# A nanobody against holo-[acyl-carrier-protein] synthase

Our target was holo-[acyl-carrier-protein] synthase from Actinomycetota, the enzyme that attaches a phosphopantetheine arm to acyl carrier protein. The site spanned helices and neighbouring loops, mixing charged and hydrophobic side chains.

Target sequence: MIPVAVGTDVVEVDRIRRALDRTPTLEARVFTSDEIAYCRAAREPWQRFAARWAAKEAVIKCLGGGLPGLDPHGIEVAHLADGAPTVRLSGDVRRRAEERGIERWLVSLSHERTVATATAIALAAM

Starting nanobody: QVQLQESGGGVVGPGGSLRLACAFSGRTSSLADIAWFRQTPGEERDFVAAILLRNGRTSYGDFVEGRFTITRDNAKNTVNLQMNFLKPEDTADYYCAAASISNRAGEYQYWGQGTQVTVSS

Predicted structure:
């Protein structure tokens, strides 16, 4: 398998908190039920939401960047048994990745009090 | 594009009921949710209720206090707002709005013209 795209994103935690507070439907629009449960299990969930937001943006950048019609809900950040992050794609996002020959994803998320970042690498068969 | 048309507004006494409808048409497969807002002259718009088109999950503004119910009629591309136990404070212009599936900023891109609800003394 070879890397065919890389995306990264940086987002302010407070911007995500304010957006979610301001627009009641945004949380469920962007995040899956499992993602919401994971984020809300933390005493301060906003860093977890911001990191997942950055991961979804990083994946979108791998798929051609900022294109209208890509649904961030279709990019789910999940965890492997050892706790490492991974992404699962669904819907139109999955179809877009398949059209580009993408078979696997590597993702890394990090955050501090005020900033979250993520990197995504798309892998295709040789 | 998407067009939204509200209907069902009118005048009702305190404690009465009204049912608002929002018909949406055009490129509707690209929509994430439909919402109702209300506005009185000189004030900011207030969020009333919303429904996600993907799964029917609903949200309500705090002032609703269980009095309103938002529902979707899949066959007619219509979202309804059943308003019960209306108070004079509910008097406002009611707007239907829609957000696209790719909208990550929390904005509503499409707006109807509004329908007036008046709860008379």
């Amino acid at each position: 398998m070879i890397p065919v795209a890389v995306g990264t994103d940086v987002v302010e935690v407070d911007r995500i908190r304010r957006a979610l507070d301001r627009t009641p439907t945004l949380e469920a629009r962007v995040f899956t039920s499992d993602e919401i449960a994971y984020c809300r299990a933390a005493r301060e969930p906003w860093q977890r939401f911001a990191a997942r937001w950055a991961a979804k943006e990083a994946v979108i950048k791998c798929l051609g960047g900022g294109l209208p019609g890509l649904d961030p809900h279709g990019i789910e950040v999940a965890h492997l048994a050892d706790g490492a992050p991974t992404v699962r794609l669904s819907g139109d996002v999955r179809r877009r990745a398949e059209e580009r020959g993408i078979e696997r994803w590597l993702v890394s998320l990090s955050h501090e009090r005020t900033v979250a970042t993520a990197t995504a690498i798309a892998l295709a068969a040789m | 594009q998407v067009q939204l048309q509200e209907s069902g507004g009118g005048v009702v006494g305190p404690g009465g009921s009204l049912r608002l409808a929002c018909a949406f048409s055009g490129r509707t497969s690209s929509l994430a949710d439909i919402a109702w807002f209300r506005q009185t002259p000189g004030e900011e718009r207030d969020f009333v209720a919303a429904i996600l088109l993907r799964n029917g999950r609903t949200s309500y503004g705090d002032f609703v206090e269980g009095r309103f119910t938002i529902t979707r009629d899949n066959a007619k591309n219509t979202v309804n707002l059943q308003m019960n136990f209306l108070k004079p404070e509910d008097t406002a212009d009611y707007y239907c709005a829609a957000a696209s599936i790719s909208n990550r900023a929390g904005e509503y891109q499409y707006w109807g013209q509004g329908t007036q609800v008046t709860v008379s003394s």

Every structure and binding outcome here was computed rather than measured. Numbering runs sequentially along each chain, without an antibody scheme.

At the start, the binder's CDR1 and CDR2 met the target around Thr25, Ala28, Arg29 and His73, while CDR3 reached toward Trp53 and Glu57. Each mutant was compared with the baseline, the best design up to that point.

## CDR2 around the target's Ala28

With L52I, the complex was predicted to be less stable, so the baseline stayed. The binder's Leu52 had rested against the target's Ala28 and Arg29. Isoleucine, which branches closer to the backbone, touched Thr25 and Ala28 instead, and losing Arg29 may have been the cost.

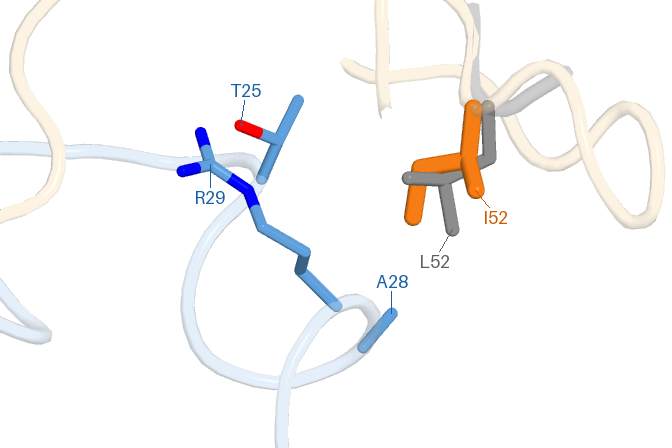
L52I near the target's Thr25, Ala28 and Arg29, with the old side chain gray, the new one orange and target residues blue. Each close-up shows one of several predicted models, with close polar atoms joined by dashes; the discussion ignores those that don't recur across predictions.

The computed outcome of R57H+N103L was a gain in binding, and this mutant became the baseline. In CDR2, His57 touched the target's Ala28 as arginine had. In CDR3, Asn103 had made a backbone hydrogen bond to the target's Arg29, whereas Leu103 nestled among Val30, Trp53, Lys56, Glu57, Ile60 and Pro72, taking over much of the binder's Arg104 packing. That pocket plausibly suited leucine, though the paired mutations shared the credit.

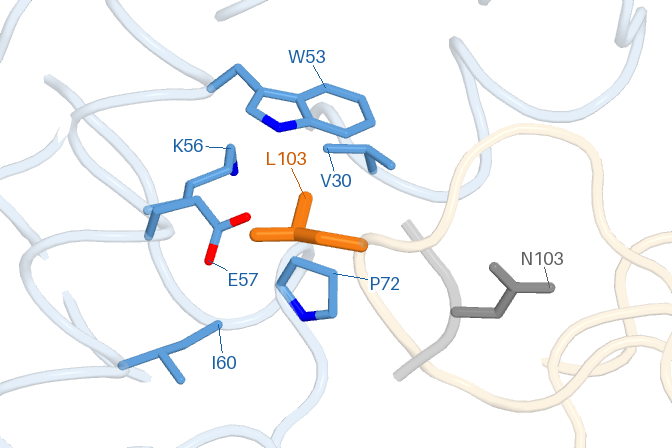
N103L among the target's Val30, Trp53, Lys56, Glu57, Ile60 and Pro72, with the old binder laid onto the new pose.

## CDR3 between the target's Trp53 and Pro72

I101L was expected to leave affinity about the same, and we kept the baseline. Both side chains leaned on the target's Asp71, a contact that apparently tolerated either branching pattern.

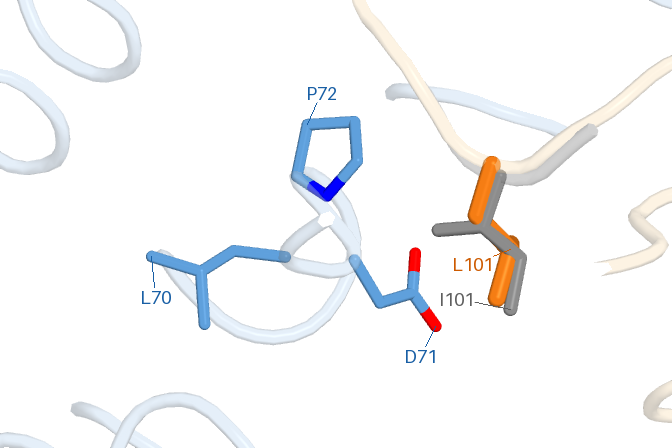
I101L beside the target's Leu70, Asp71 and Pro72.

On a quick computed pass, L103S seemed to hurt binding badly. Serine gave up leucine's pocket and only grazed the target's Arg29. The binder's Arg104 regained contact with the target's Glu57 and Pro72, but evidently could not compensate. This single mutation argued for hydrophobic bulk at 103.

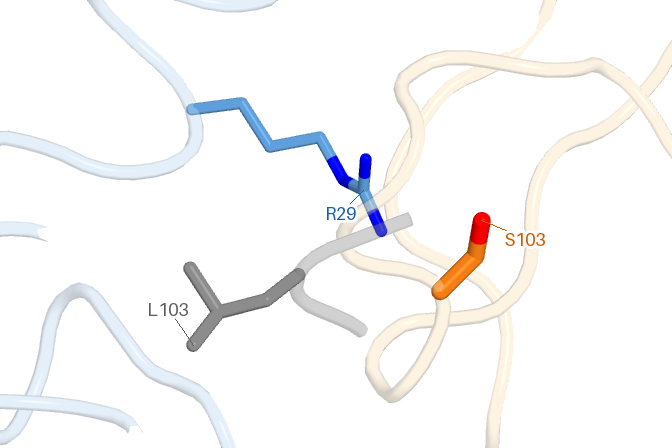
L103S near the target's Arg29, with the old binder laid onto the new pose.

Once the binder acquired S102P+G106S, the complex was predicted to be far less stable. Its Ser102 had brushed the target's Pro72, and its Gly106 had brushed Thr23 and Leu26, but the mutant could not be placed reliably. Proline may have constrained the loop, although neither mutation could be blamed alone.

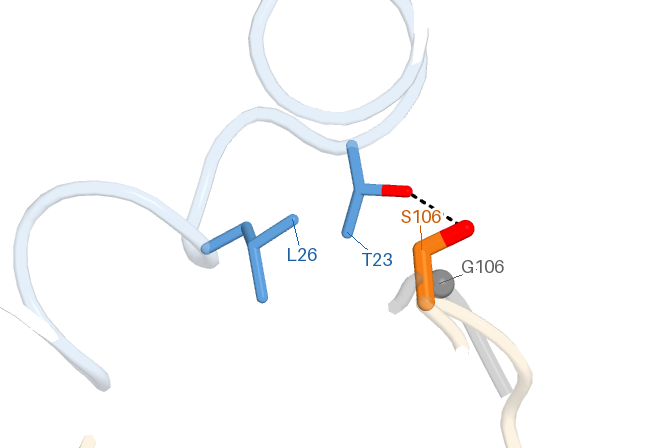
G106S near the target's Thr23 and Leu26.

## CDR2 beside the target's Asp71 and His73

The predicted outcome of R54K was a loss of binding. The binder's Arg54 had hydrogen-bonded to the target's Ala28 backbone and His73, lain against that histidine, and formed a salt bridge with Asp71. Lysine kept only the salt bridge, suggesting that charge alone could not replace arginine's flat, multi-donor tip.

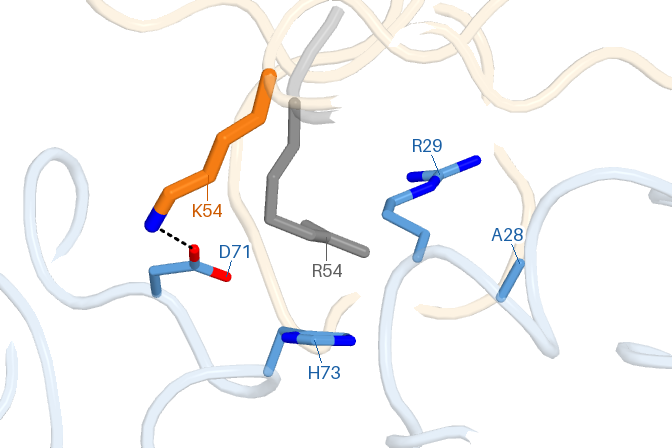
R54K near the target's Ala28, Arg29, Asp71 and His73.

R54H was expected to lower affinity sharply. No trustworthy binding arrangement emerged. Histidine, shorter and mostly neutral, probably could not span arginine's partners.

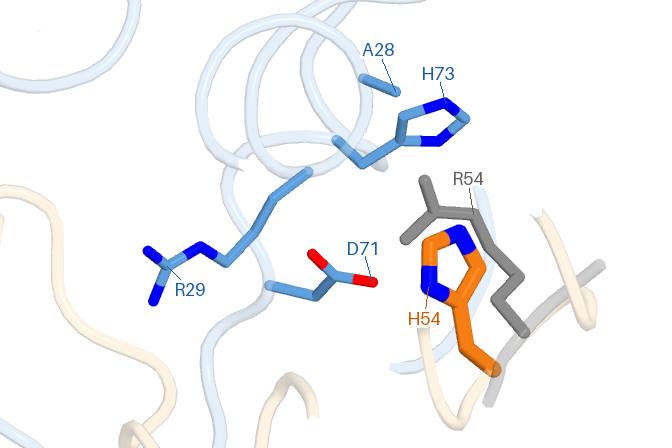
R54H beside the target's Ala28, Arg29, Asp71 and His73.

In the model, R54Q seemed to hurt binding severely. Its placement was also uncertain. Glutamine could donate hydrogen bonds but offered no charge for the target's Asp71, which may explain why it fared worse than lysine.

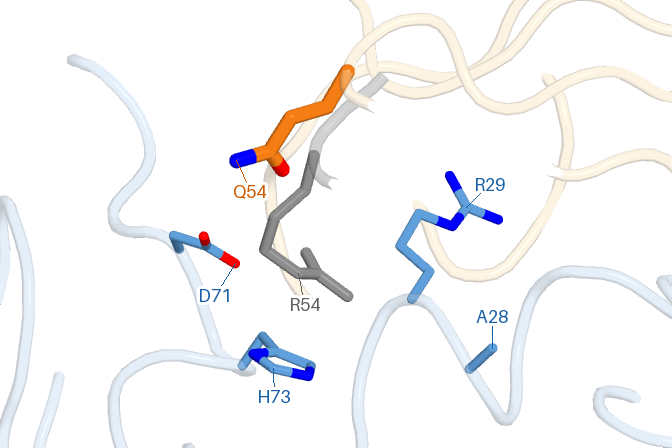
R54Q with the target's Ala28, Arg29, Asp71 and His73.

## Polar residues in CDR1 and CDR2

Giving the binder D33A made the modelled complex far less stable. Its Asp33 had supplied a hydrogen bond to the target's Thr25 and a salt bridge to Arg29, and alanine scarcely reached either. The binder's His57 also lost the target's Ala28, so the carboxylate may have helped position the wider interface.

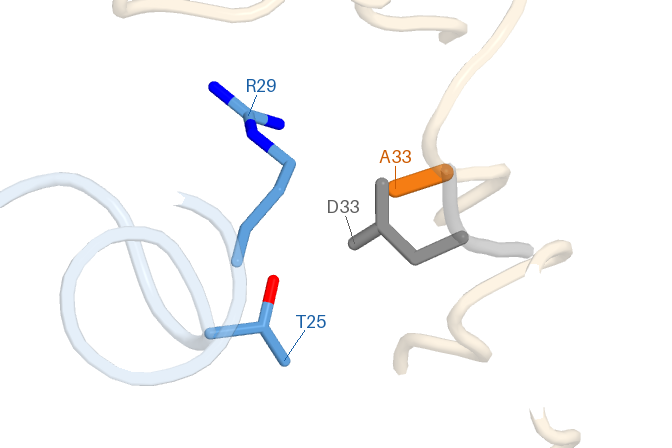
D33A near the target's Thr25 and Arg29.

For N55D, the computed outcome was a gain in binding, and it became the baseline. Neither asparagine nor aspartate at this CDR2 position touched the target consistently, so the contacts did not explain the gain.

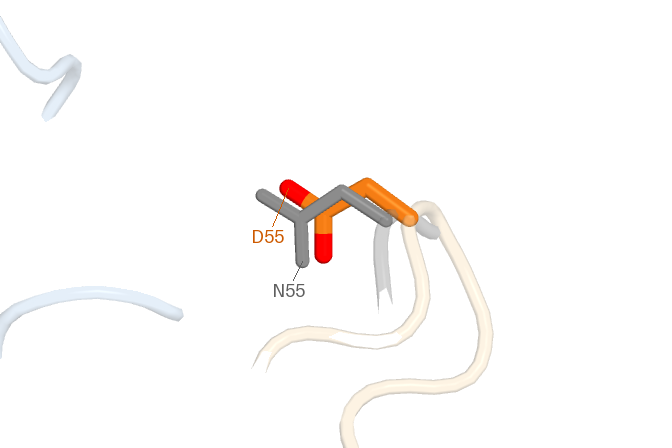
N55D, with no target residue close enough to be drawn.

## CDR3 and CDR2 around the target's Arg29

G106L was expected to leave affinity essentially intact, and the baseline kept glycine. Where glycine had skimmed the target's Thr23, Leu26 and Arg29, leucine pressed against Ala19 and Trp53 and made a backbone hydrogen bond to Thr23. The binder's Ala105 also gained a backbone hydrogen bond to the target's Arg29. There was room here, but extra contacts brought no clear benefit.

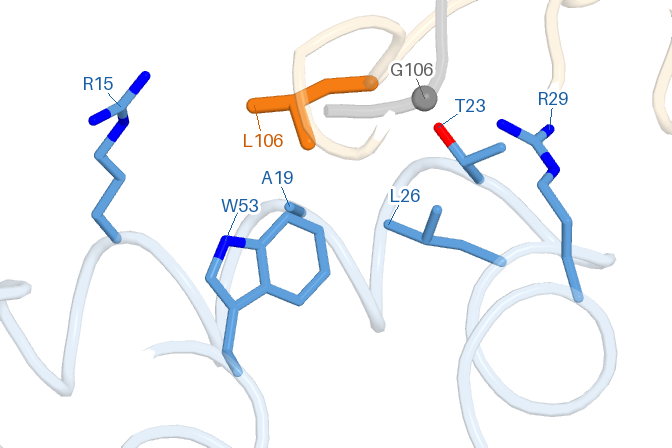
G106L among the target's Arg15, Ala19, Thr23, Leu26, Arg29 and Trp53.

A computed look at R54L suggested much weaker binding. The mutant found no convincing position on the target. Leucine's side chain could supply neither arginine's hydrogen bonds nor its salt bridge, consistent with a need for polar chemistry here.

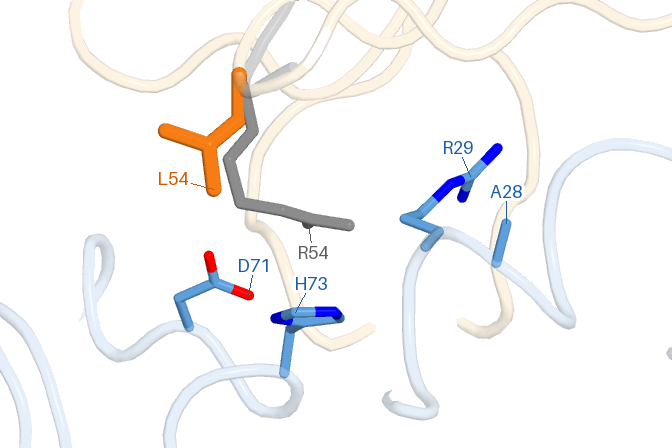
R54L near the target's Ala28, Arg29, Asp71 and His73, with the mutant laid onto the earlier design's pose.

With A50Q, the complex was predicted to be much less stable. The binder's Ala50 had only just reached the target's Thr25. Glutamine packed against it and hydrogen-bonded to its backbone, and the binder's Phe47 gained contact too. However, the binder's Asp33 lost its hydrogen bond to that threonine, and its His57 left the target's Ala28. The larger side chain seemed to crowd out better interactions.

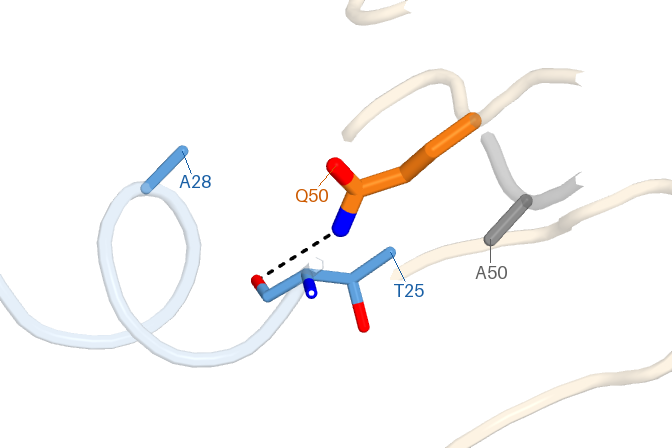
A50Q beside the target's Thr25 and Ala28.

The predicted outcome of L52I, now on a baseline carrying R57H+N103L+N55D, was a gain in binding, and we carried it forward. This time isoleucine preserved leucine's contacts with both the target's Ala28 and Arg29. The contacts alone did not explain its advantage, but the reversal suggested that its fit depended on the surrounding residues.

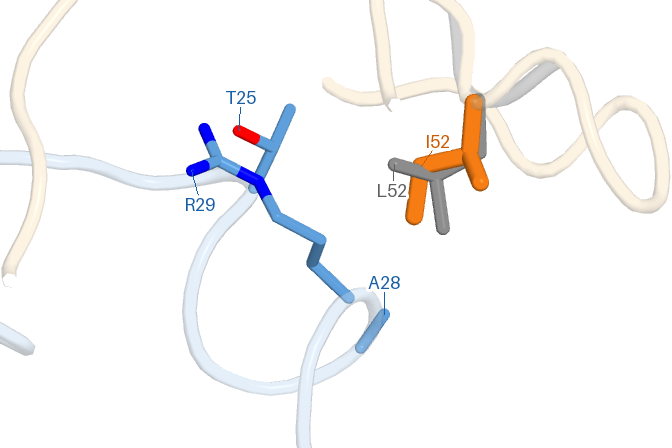
L52I beside the target's Thr25, Ala28 and Arg29.

## The CDR loops along the target's Thr25 to Arg29

D33Q+R54H was expected to lower affinity greatly. No reliable complex was obtained. The pair removed the charges behind the salt bridges to the target's Arg29 and Asp71. Because R54H had already fared badly alone, we learned little about glutamine at 33.

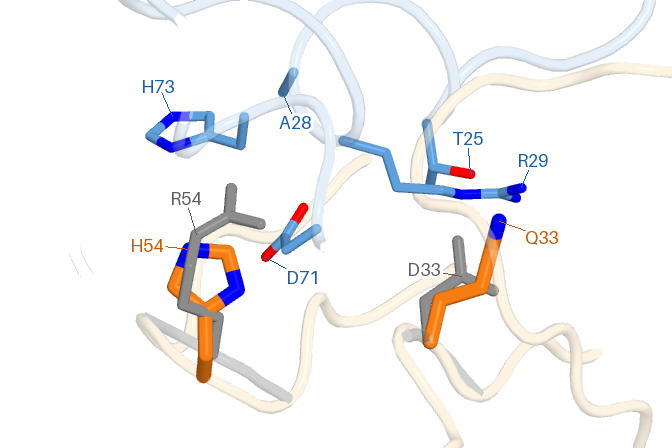
D33Q+R54H near the target's Thr25, Ala28, Arg29, Asp71 and His73, with the mutant laid onto the earlier design's pose.

By computation, D33V seemed to hurt binding heavily. Valine still touched the target's Thr25 and Arg29, but without aspartate's hydrogen bond or salt bridge, and the binder's Ala32 lost contact with that arginine. Together with alanine, this suggested that nonpolar contact could not replace the carboxylate.

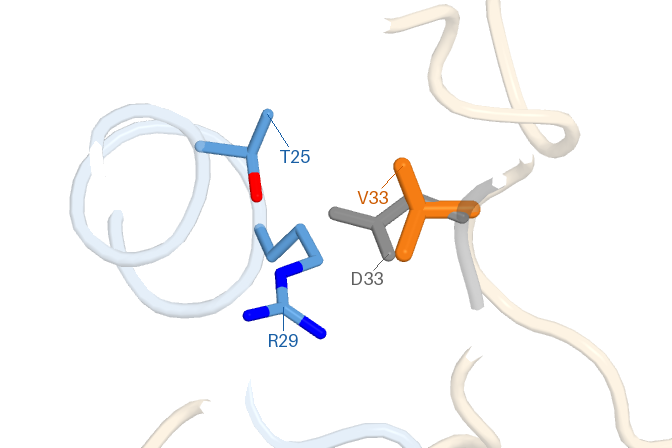
D33V beside the target's Thr25 and Arg29.

When the binder acquired G106T, the modelled complex became more stable, giving us a new baseline. Glycine had made a backbone hydrogen bond to the target's Thr23. Threonine made one to Arg29 instead and settled against Leu26 and Trp53. Its compact, branched shape may have fitted better than the longer leucine.

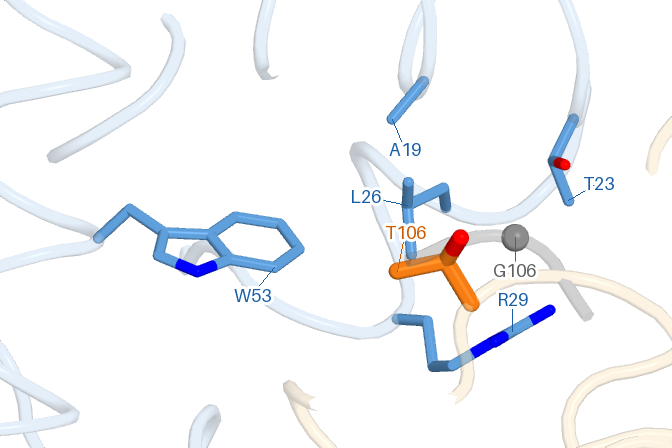
G106T among the target's Ala19, Thr23, Leu26, Arg29 and Trp53.

The computed outcome of R54S+S100Q was a large loss of binding. Ser54 hardly reached the target's Asp71 and His73, abandoning arginine's network. Gln100 made no lasting contact, where serine had grazed the target's Arg29. Packing on the target's Thr25 also shifted from the binder's Asp33 to its Phe47 and Ala50. Earlier mutants made losing Arg54 the likelier cause, but this pair did not isolate it.

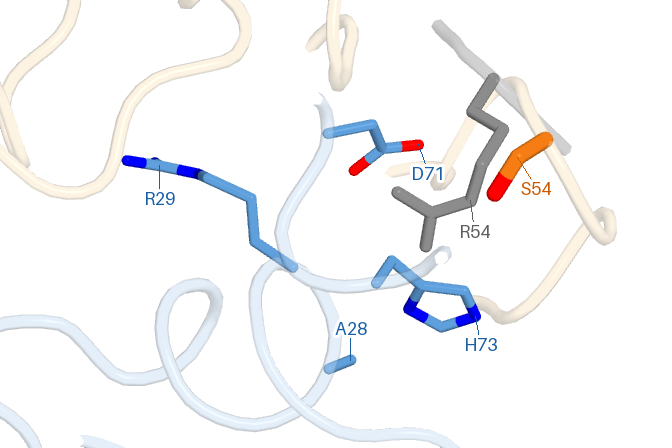
R54S near the target's Ala28, Arg29, Asp71 and His73.

## The whole interface

The best design carried L52I+N55D+R57H+N103L+G106T. It was predicted to bind far better than the starting nanobody, with a confidently modelled interface.

Final nanobody: QVQLQESGGGVVGPGGSLRLACAFSGRTSSLADIAWFRQTPGEERDFVAAIILRDGHTSYGDFVEGRFTITRDNAKNTVNLQMNFLKPEDTADYYCAAASISLRATEYQYWGQGTQVTVSS

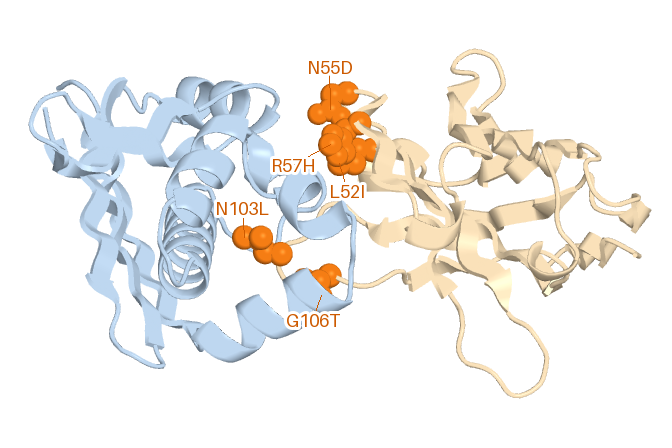
The final complex, with the target pale blue, the binder pale orange and side chains that differ from the start as orange spheres.

So what did this target want? The predictions favored aspartate at binder position 33, facing the target's Thr25 and Arg29, and arginine at 54, linking the target's Ala28 and Arg29 backbone with Asp71 and His73. They favored leucine at 103, in the pocket formed by the target's Val30, Trp53, Lys56, Glu57 and Pro72, and compact threonine at 106, against Leu26 and Trp53.

Around those anchors, the preferred aliphatic residue at binder position 52 depended on context, and 101 accepted isoleucine or leucine. Aspartate at 55 helped for unclear reasons, while histidine at 57 was never tested alone. The binder's Glu107 and Tyr108, both unmutated, added a salt bridge to the target's Arg22 and a hydrogen bond to Thr25, respectively.

The predictions argued against removing the carboxylate at binder position 33, replacing Arg54 even with lysine, shrinking 103 to serine, enlarging Ala50 to glutamine, or combining proline at 102 with serine at 106.